Engineer: The target is a LexA family transcriptional regulator from Escherichia coli, possibly just one domain of it. The site spans helices and their neighbouring loops, and the binder is a 93-residue minibinder.

Target sequence: MTTLTQCQQQVLDMLISYQKERGFPPTNQEVATMLGYRSVNAAVEHLRALEKKGVITIKRGVARGITLHTAVPDDDRDGAGLTRSLM

Starting binder: SEDLEDVVLDIAWQNRQRAMRRVRESNAGESEERIERKIDAVNDLFDDFFDAAEEVLERFERENRNDPKAAERALKRVNELAKDFREKVEKIL

Co-folded model of the target and the binder:
């Protein structure tokens, strides 16, 4: 089981909220803006840490290249983390 | 967190969040323009802190990631940088 720091959970929640509302993931600049960082590099470091923990994948050189892997919160009705197997 | 990078990023994030909360609390009732100027000053201080902390991480990665004493020294230095940041923020409030 992967343990996220409080910071990492907050960043992940921001990514989930953005994708839920827009239908696509944010760019790195948009992440920096949402976190309040002036530097995109600082935002990228936070994203890389989430990727190391396996909760996202980041595609290099691709705008909006963030893929959420555990974006389905425990909404008990829609199950079960198994639904991503055919995506 | 599982490695030094996780710890350092958490330290930076928590110190930034605390600093921004302190600015708004200490300046409750001030104009939004005045608060924004102080937020900008905190951002300048944070950029310096983050850049320095990132250099500490880069040095640690280059030297020897298997040396637990190197990790301990790097963390101590980041905590010193964080303390310096907090002290500078207090002068802005």
């Amino acid at each position: 089981m992967t343990t996220l720091t409080q910071c990492q959970q907050q960043v992940l929640d921001m990514l989930i909220s953005y994708q839920k509302e827009r239908g696509f993931p944010p760019t790195n600049q948009e992440v920096a803006t949402m976190l309040g960082y002036r530097s995109v590099n600082a935002a990228v470091e936070h994203l890389r840490a989430l990727e190391k923990k396996g909760v996202i994948t980041i595609k290099r050189g691709v705008a909006r290249g963030i893929t959420l892997h555990t974006a389905v919160p425990d909404d008990d009705r829609d199950g079960a983390g198994l639904t991503r197997s055919l995506m | 967190s599982e490695d030094l990078e996780d710890v350092v990023l958490d330290i930076a994030w928590q110190n930034r969040q605390r600093a921004m909360r302190r600015v708004r609390e200490s300046n409750a009732g001030e104009s939004e323009e005045r608060i924004e100027r102080k937020i900008d000053a905190v951002n300048d201080l944070f950029d310096d802190f983050f850049d320095a902390a990132e250099e500490v991480l880069e040095r640690f990665e280059r030297e020897n990631r298997n040396d637990p004493k190197a990790a301990e020294r790097a963390l101590k230095r980041v905590n010193e940088l964080a303390k310096d940041f907090r002290e500078k923020v207090e002068k802005i409030l």

Analyst: All the structures and binding outcomes here are computed, not measured. Each mutant is compared with the parent, meaning the best design so far.

Engineer: What does D10E do, in the binder's first helix?

Analyst: It gives a predicted gain and is kept. D10 only grazes target T5, Q6 and C7, whereas E10 hydrogen-bonds to T5 and the C7 backbone and rests against C7. The extra methylene probably brings the carboxylate within reach.

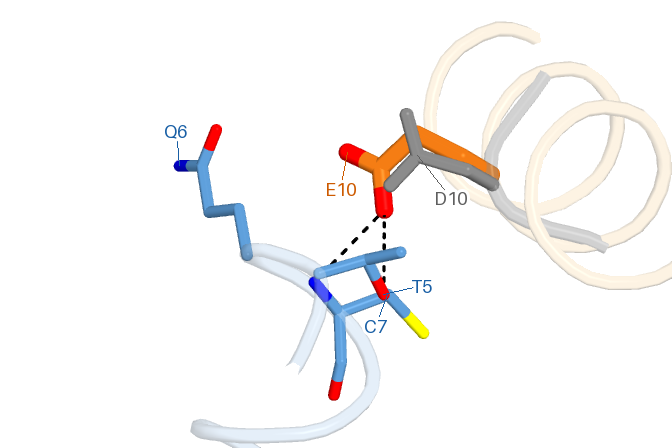
D10E beside target T5, Q6 and C7, with the old side chain gray, the new one orange and target residues blue. Each close-up shows one of several predicted models, with close polar atoms joined by dashes; the text goes by what most predictions agree on, which may be fewer bonds.

Engineer: And D6M+L9R+E10R, along the same helix?

Analyst: That is a large predicted loss, so the parent stays. In the parent, D6 bonds to target Q8 and K53, L9 lies against target E45 and H46, and E10 holds target T5 and C7. The mutant cannot be placed reliably, and no single change can be blamed.

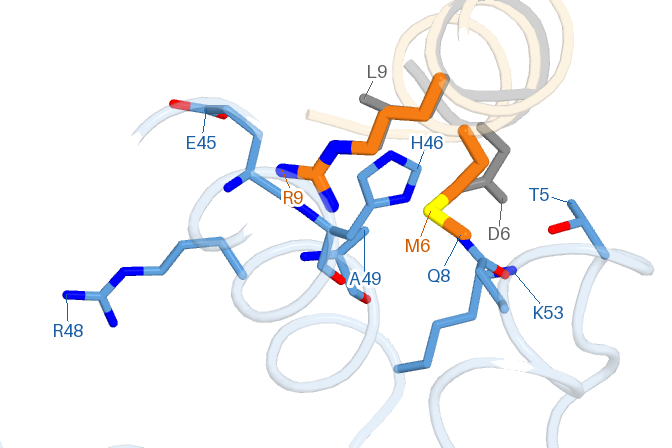
D6M and L9R overlaid on the parent's pose, near target Q8, E45, H46 and K53.

Engineer: What about W13I+Q14E+R16L, further along?

Analyst: It comes out far behind in the prediction. I13 still meets target C7, L35 and Y37, but lacks tryptophan's hydrogen bond to target Q10. L16 keeps target Y37 but loses the bond to the G36 backbone, while position 14 stays peripheral. Removing hydrogen-bond donors may contribute.

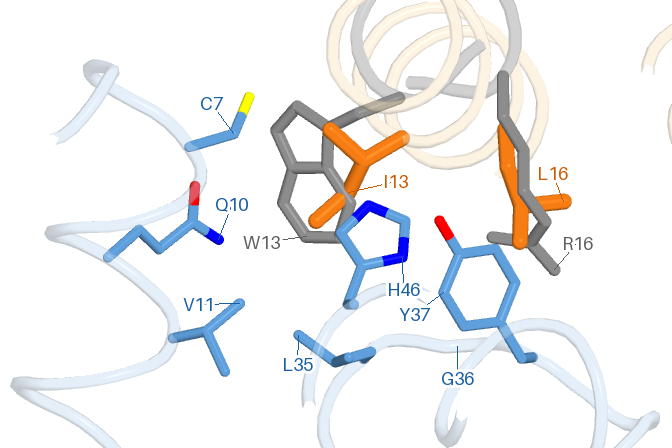
W13I and R16L with target C7, Q10, L35, G36 and Y37.

Engineer: How does L9Y fare?

Analyst: It is much less likely to bind, by the model. Leucine fits against target E45 and H46, while the tyrosine mutant has no dependable placement. Perhaps the ring is too bulky for that space.

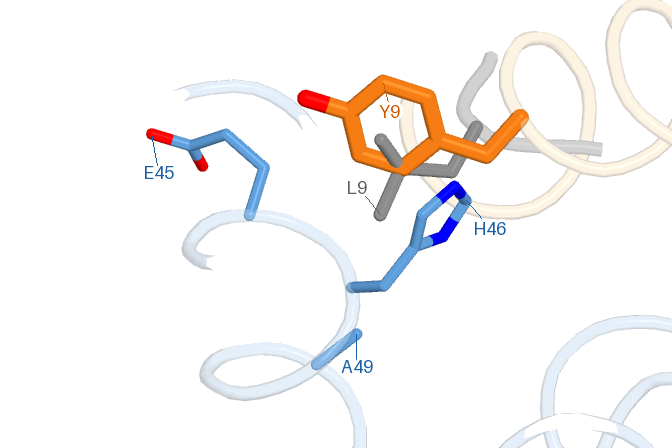
L9Y beside target E45, H46 and A49.

Engineer: What happens with R16H?

Analyst: It is predicted to be advantageous and becomes the parent. Like arginine, histidine bonds to the target's G36 backbone and lies against G36 and Y37. Elsewhere, binder E54 settles against target E45, and binder W13 leaves Y37. These contacts don't clearly explain the gain.

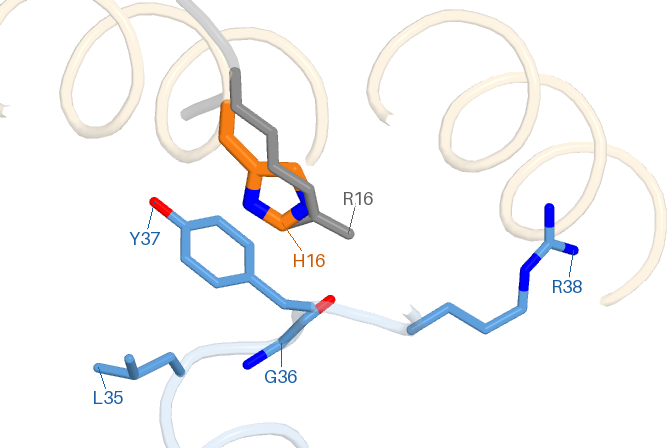
R16H with target L35, G36, Y37 and R38.

Engineer: And D3S+E54K+R73E, in the opening loop, second helix and third helix respectively?

Analyst: The prediction is about level, so the parent stays. K54 keeps the hydrogen bond to target N41 and replaces a like-charge pairing with a salt bridge to target E45. Positions 3 and 73 make no lasting contact. The better charge match brings no net benefit in this combination.

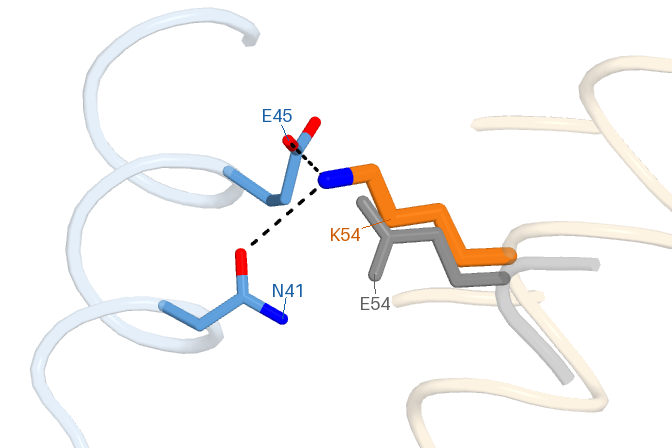
E54K beside target N41 and E45.

Engineer: What does E5L+E10H+W13A do to the first helix?

Analyst: It is predicted to be severely damaging. L5 touches target A49 but gives up the salt bridge to target K52. H10 loses the hydrogen bonds to target T5 and C7, and A13 hardly reaches the surface that tryptophan covers. Any of these losses could matter.

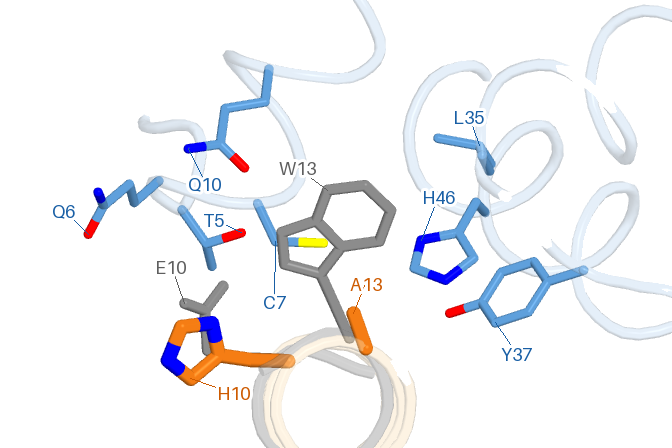
W13A and E10H with target T5, C7, Q10, Y37 and H46.

Engineer: How about L9K?

Analyst: The predicted loss is large. K9 keeps contact with target E45 but not H46, and forms no salt bridge despite its charge. Target R38 also switches partners from binder D47 to D40. Taken with L9Y, this suggests the spot suits a compact hydrophobic side chain.

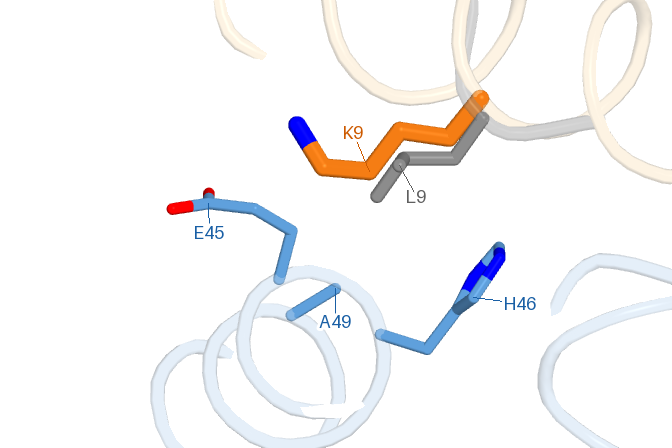
L9K beside target E45, H46 and A49.

Engineer: And N43D, in the second helix?

Analyst: It is predicted to be tolerated, with no advantage, and is not kept. D43 still leans on target R38 and adds a hydrogen bond to it through its own backbone, while binder H16 loses its hold on target G36. The effects may cancel.

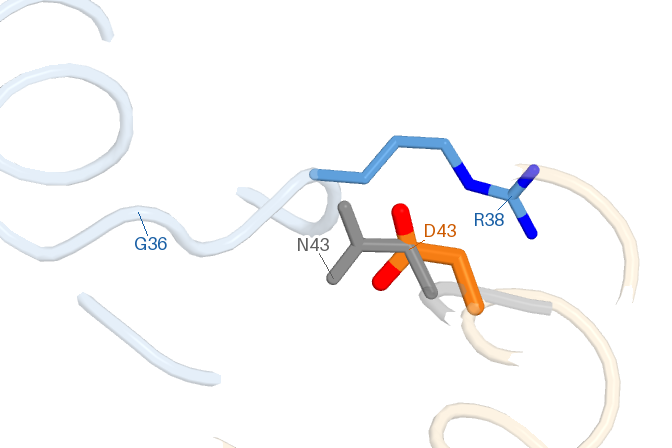
N43D with target G36 and R38.

Engineer: What comes of Q14L+H16Y+D47Q, across the first two helices?

Analyst: By the model, this mutant is far less likely to bind. Y16 preserves histidine's contacts with target G36 and Y37, and L14 loses only a glancing touch on target Q6. Q47 gives up a salt bridge to target R38. That is a plausible cause, though binder D40 picks up R38 and the changes aren't separated.

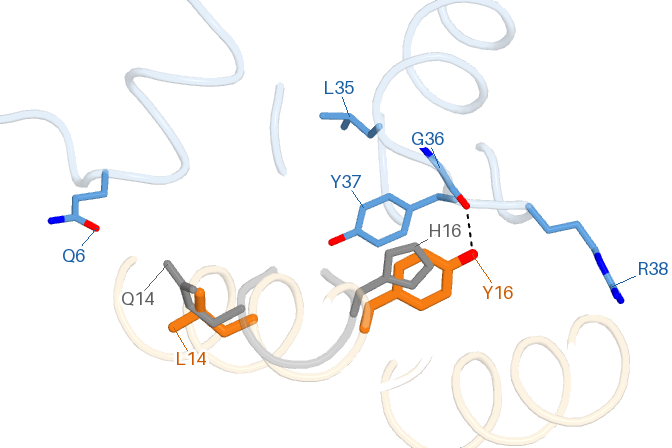
H16Y and Q14L with target Q6, G36, Y37 and R38.

Engineer: What about E2Y+W13Y+E54M?

Analyst: It comes out ahead in the prediction, and all three changes carry forward. In the opening loop, Y2 lies against target T3 and T5, where glutamate has no stable contact. Y13 meets target C7, L35 and H46, versus C7 and Q10 for tryptophan. M54 loses the bond to target N41 but stays against E45 without a like charge. Added packing and less repulsion may both help, even though binder H16 loses its bond to target G36.

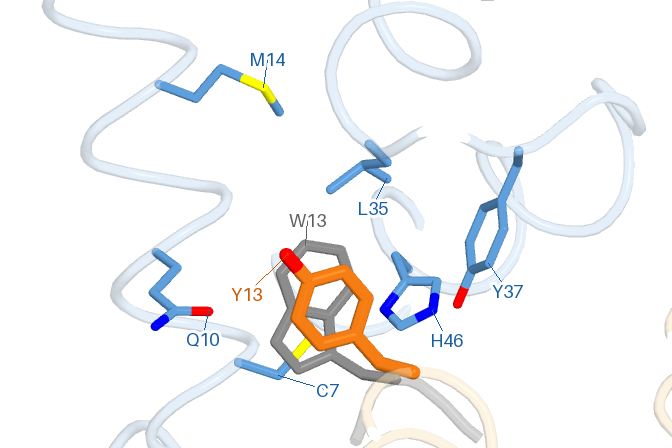
W13Y among target C7, Q10, L35, Y37 and H46.

Engineer: And N79E, in the third helix?

Analyst: It brings a large predicted loss. N79 has no regular contact with the target, yet the mutant cannot be positioned with confidence. The contacts offer no explanation.

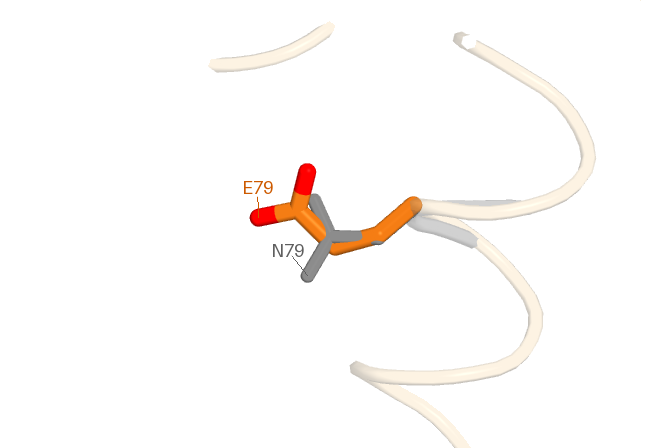
N79E overlaid on the parent's pose, with no target residue close enough to draw.

Engineer: How does N43D fare on the present parent?

Analyst: This time it comes out behind in the prediction. Both residues rest against target R38, but the backbone hydrogen bond seen with the earlier D43 does not appear. The cause is unclear, though the result evidently depends on the surrounding sequence.

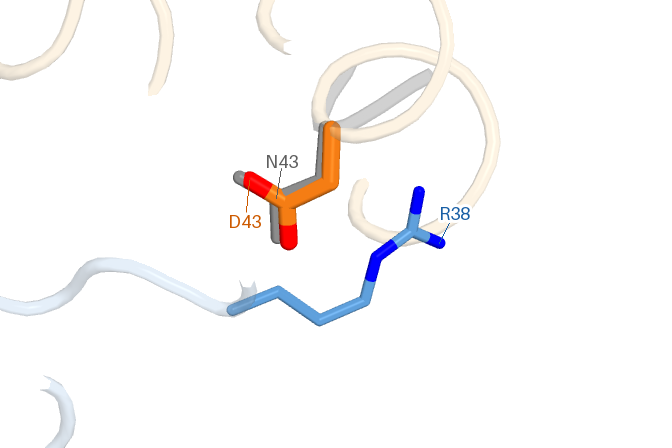
N43D beside target R38.

Engineer: What does D40R+E58R+K91R do, across the second and third helices?

Analyst: It yields a predicted gain and becomes the parent. R58 forms a salt bridge with target E45, which E58 does not engage. R40 drops a faint contact with target R38, and position 91 stays off the interface. Binder H16 and N43 now bond to the target's G36 backbone, and binder Y13 meets target Q10, while binder Q17 loses its bond to the target's L35 backbone. The new charge pair is a plausible contributor, but it isn't isolated.

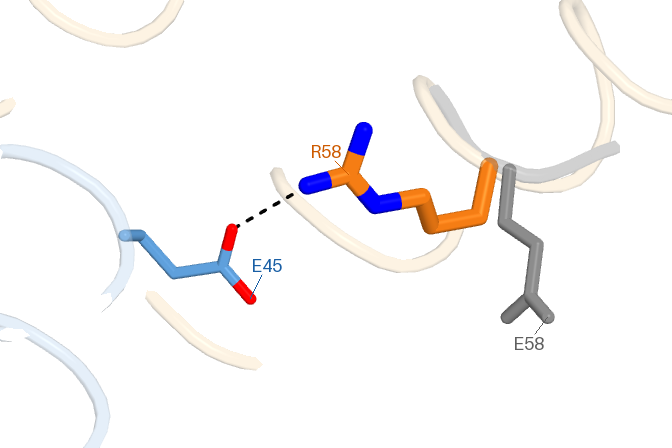
E58R beside target E45.

Engineer: And S1Q, at the binder's tip?

Analyst: The prediction is essentially unchanged, so serine stays. Both residues skim target T3, and glutamine also brushes target K53, probably too lightly to matter.

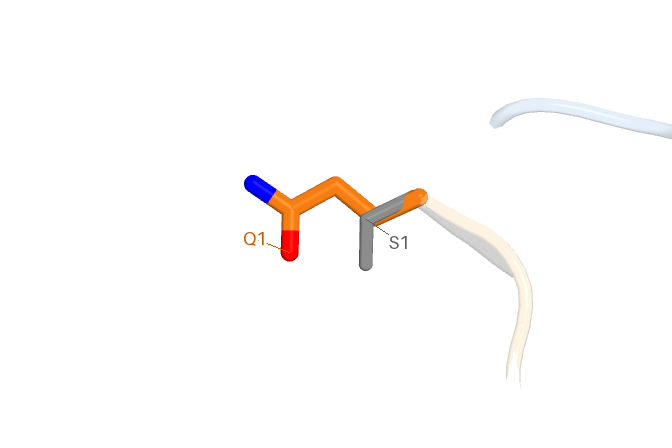
S1Q, with no target residue close enough to draw.

Engineer: What about E10I?

Analyst: It is predicted to be damaging and is dropped. Isoleucine touches target T5 but cannot make glutamate's hydrogen bonds to T5 and the C7 backbone. Binder Y13 also shifts from target Q10 and L35 to H46. Together with D10E, this suggests position 10 needs both reach and a hydrogen-bond acceptor.

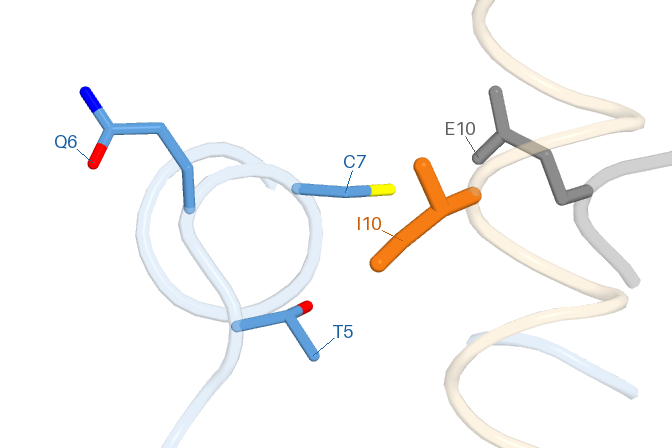
E10I with target T5, Q6 and C7.

Engineer: And R65P, in the loop after the second helix?

Analyst: It is predicted to be neutral, and the parent stays. Neither residue engages the target steadily, which fits that result.

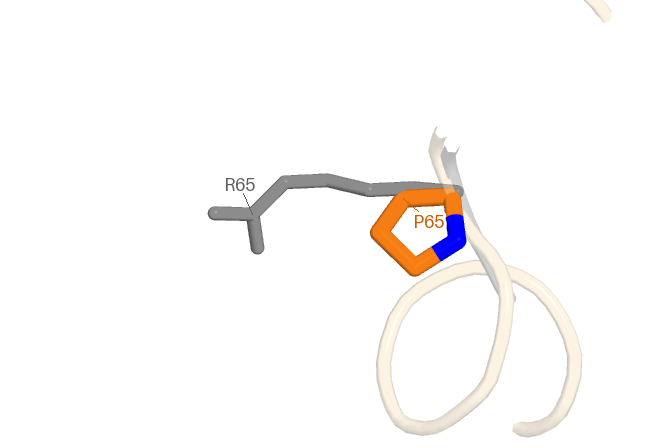
R65P with the parent overlaid on the mutant's pose and no target residue close enough to draw.

Engineer: Which design is best overall?

Analyst: The one carrying E2Y+D10E+W13Y+R16H+D40R+E54M+E58R+K91R. It comes out far ahead of the start in the prediction, with a confidently modelled interface.

Final binder: SYDLEDVVLEIAYQNHQRAMRRVRESNAGESEERIERKIRAVNDLFDDFFDAAMEVLRRFERENRNDPKAAERALKRVNELAKDFREKVERIL

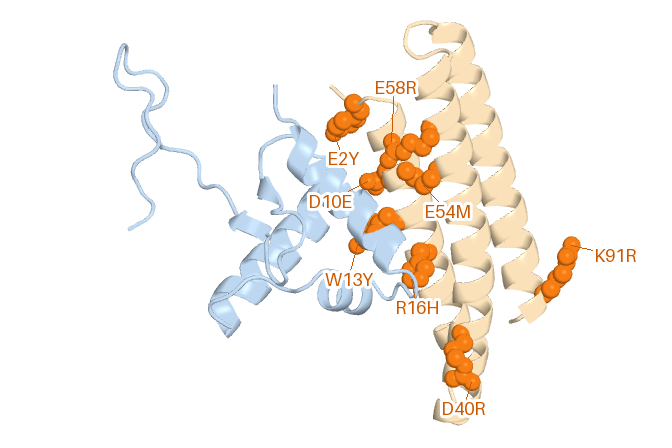
The final complex, with the target pale blue, the binder pale orange and side chains that differ from the start as orange spheres.

Engineer: So what does this target want from a binder?

Analyst: On the first helix, the predictions favor leucine at 9 against target E45 and H46, glutamate at 10 for target T5 and C7, and histidine at 16 against target G36 and Y37. Single changes support each choice. Evidence from combined changes points to a hydrogen-bonding aromatic at 13 near target C7, Q10 and L35, and tyrosine at 2 over target T3 and T5.

Around these, the favored design matches the target's charges. Binder D3, E5 and D6 pair with target K52 and K53, binder D44 and D47 pair with target R38, and target E45 faces the binder's neutral M54 and positive R58. Binder F46 and F50 cover target Y37 and A42, though neither is varied.

The predictions argue against tyrosine or lysine at 9, a shorter or hydrophobic side chain at 10 and, less directly, a small or aliphatic one at 13. They also favor keeping asparagine over an acidic residue at 43 and 79, even though 79 lies outside the modelled interface.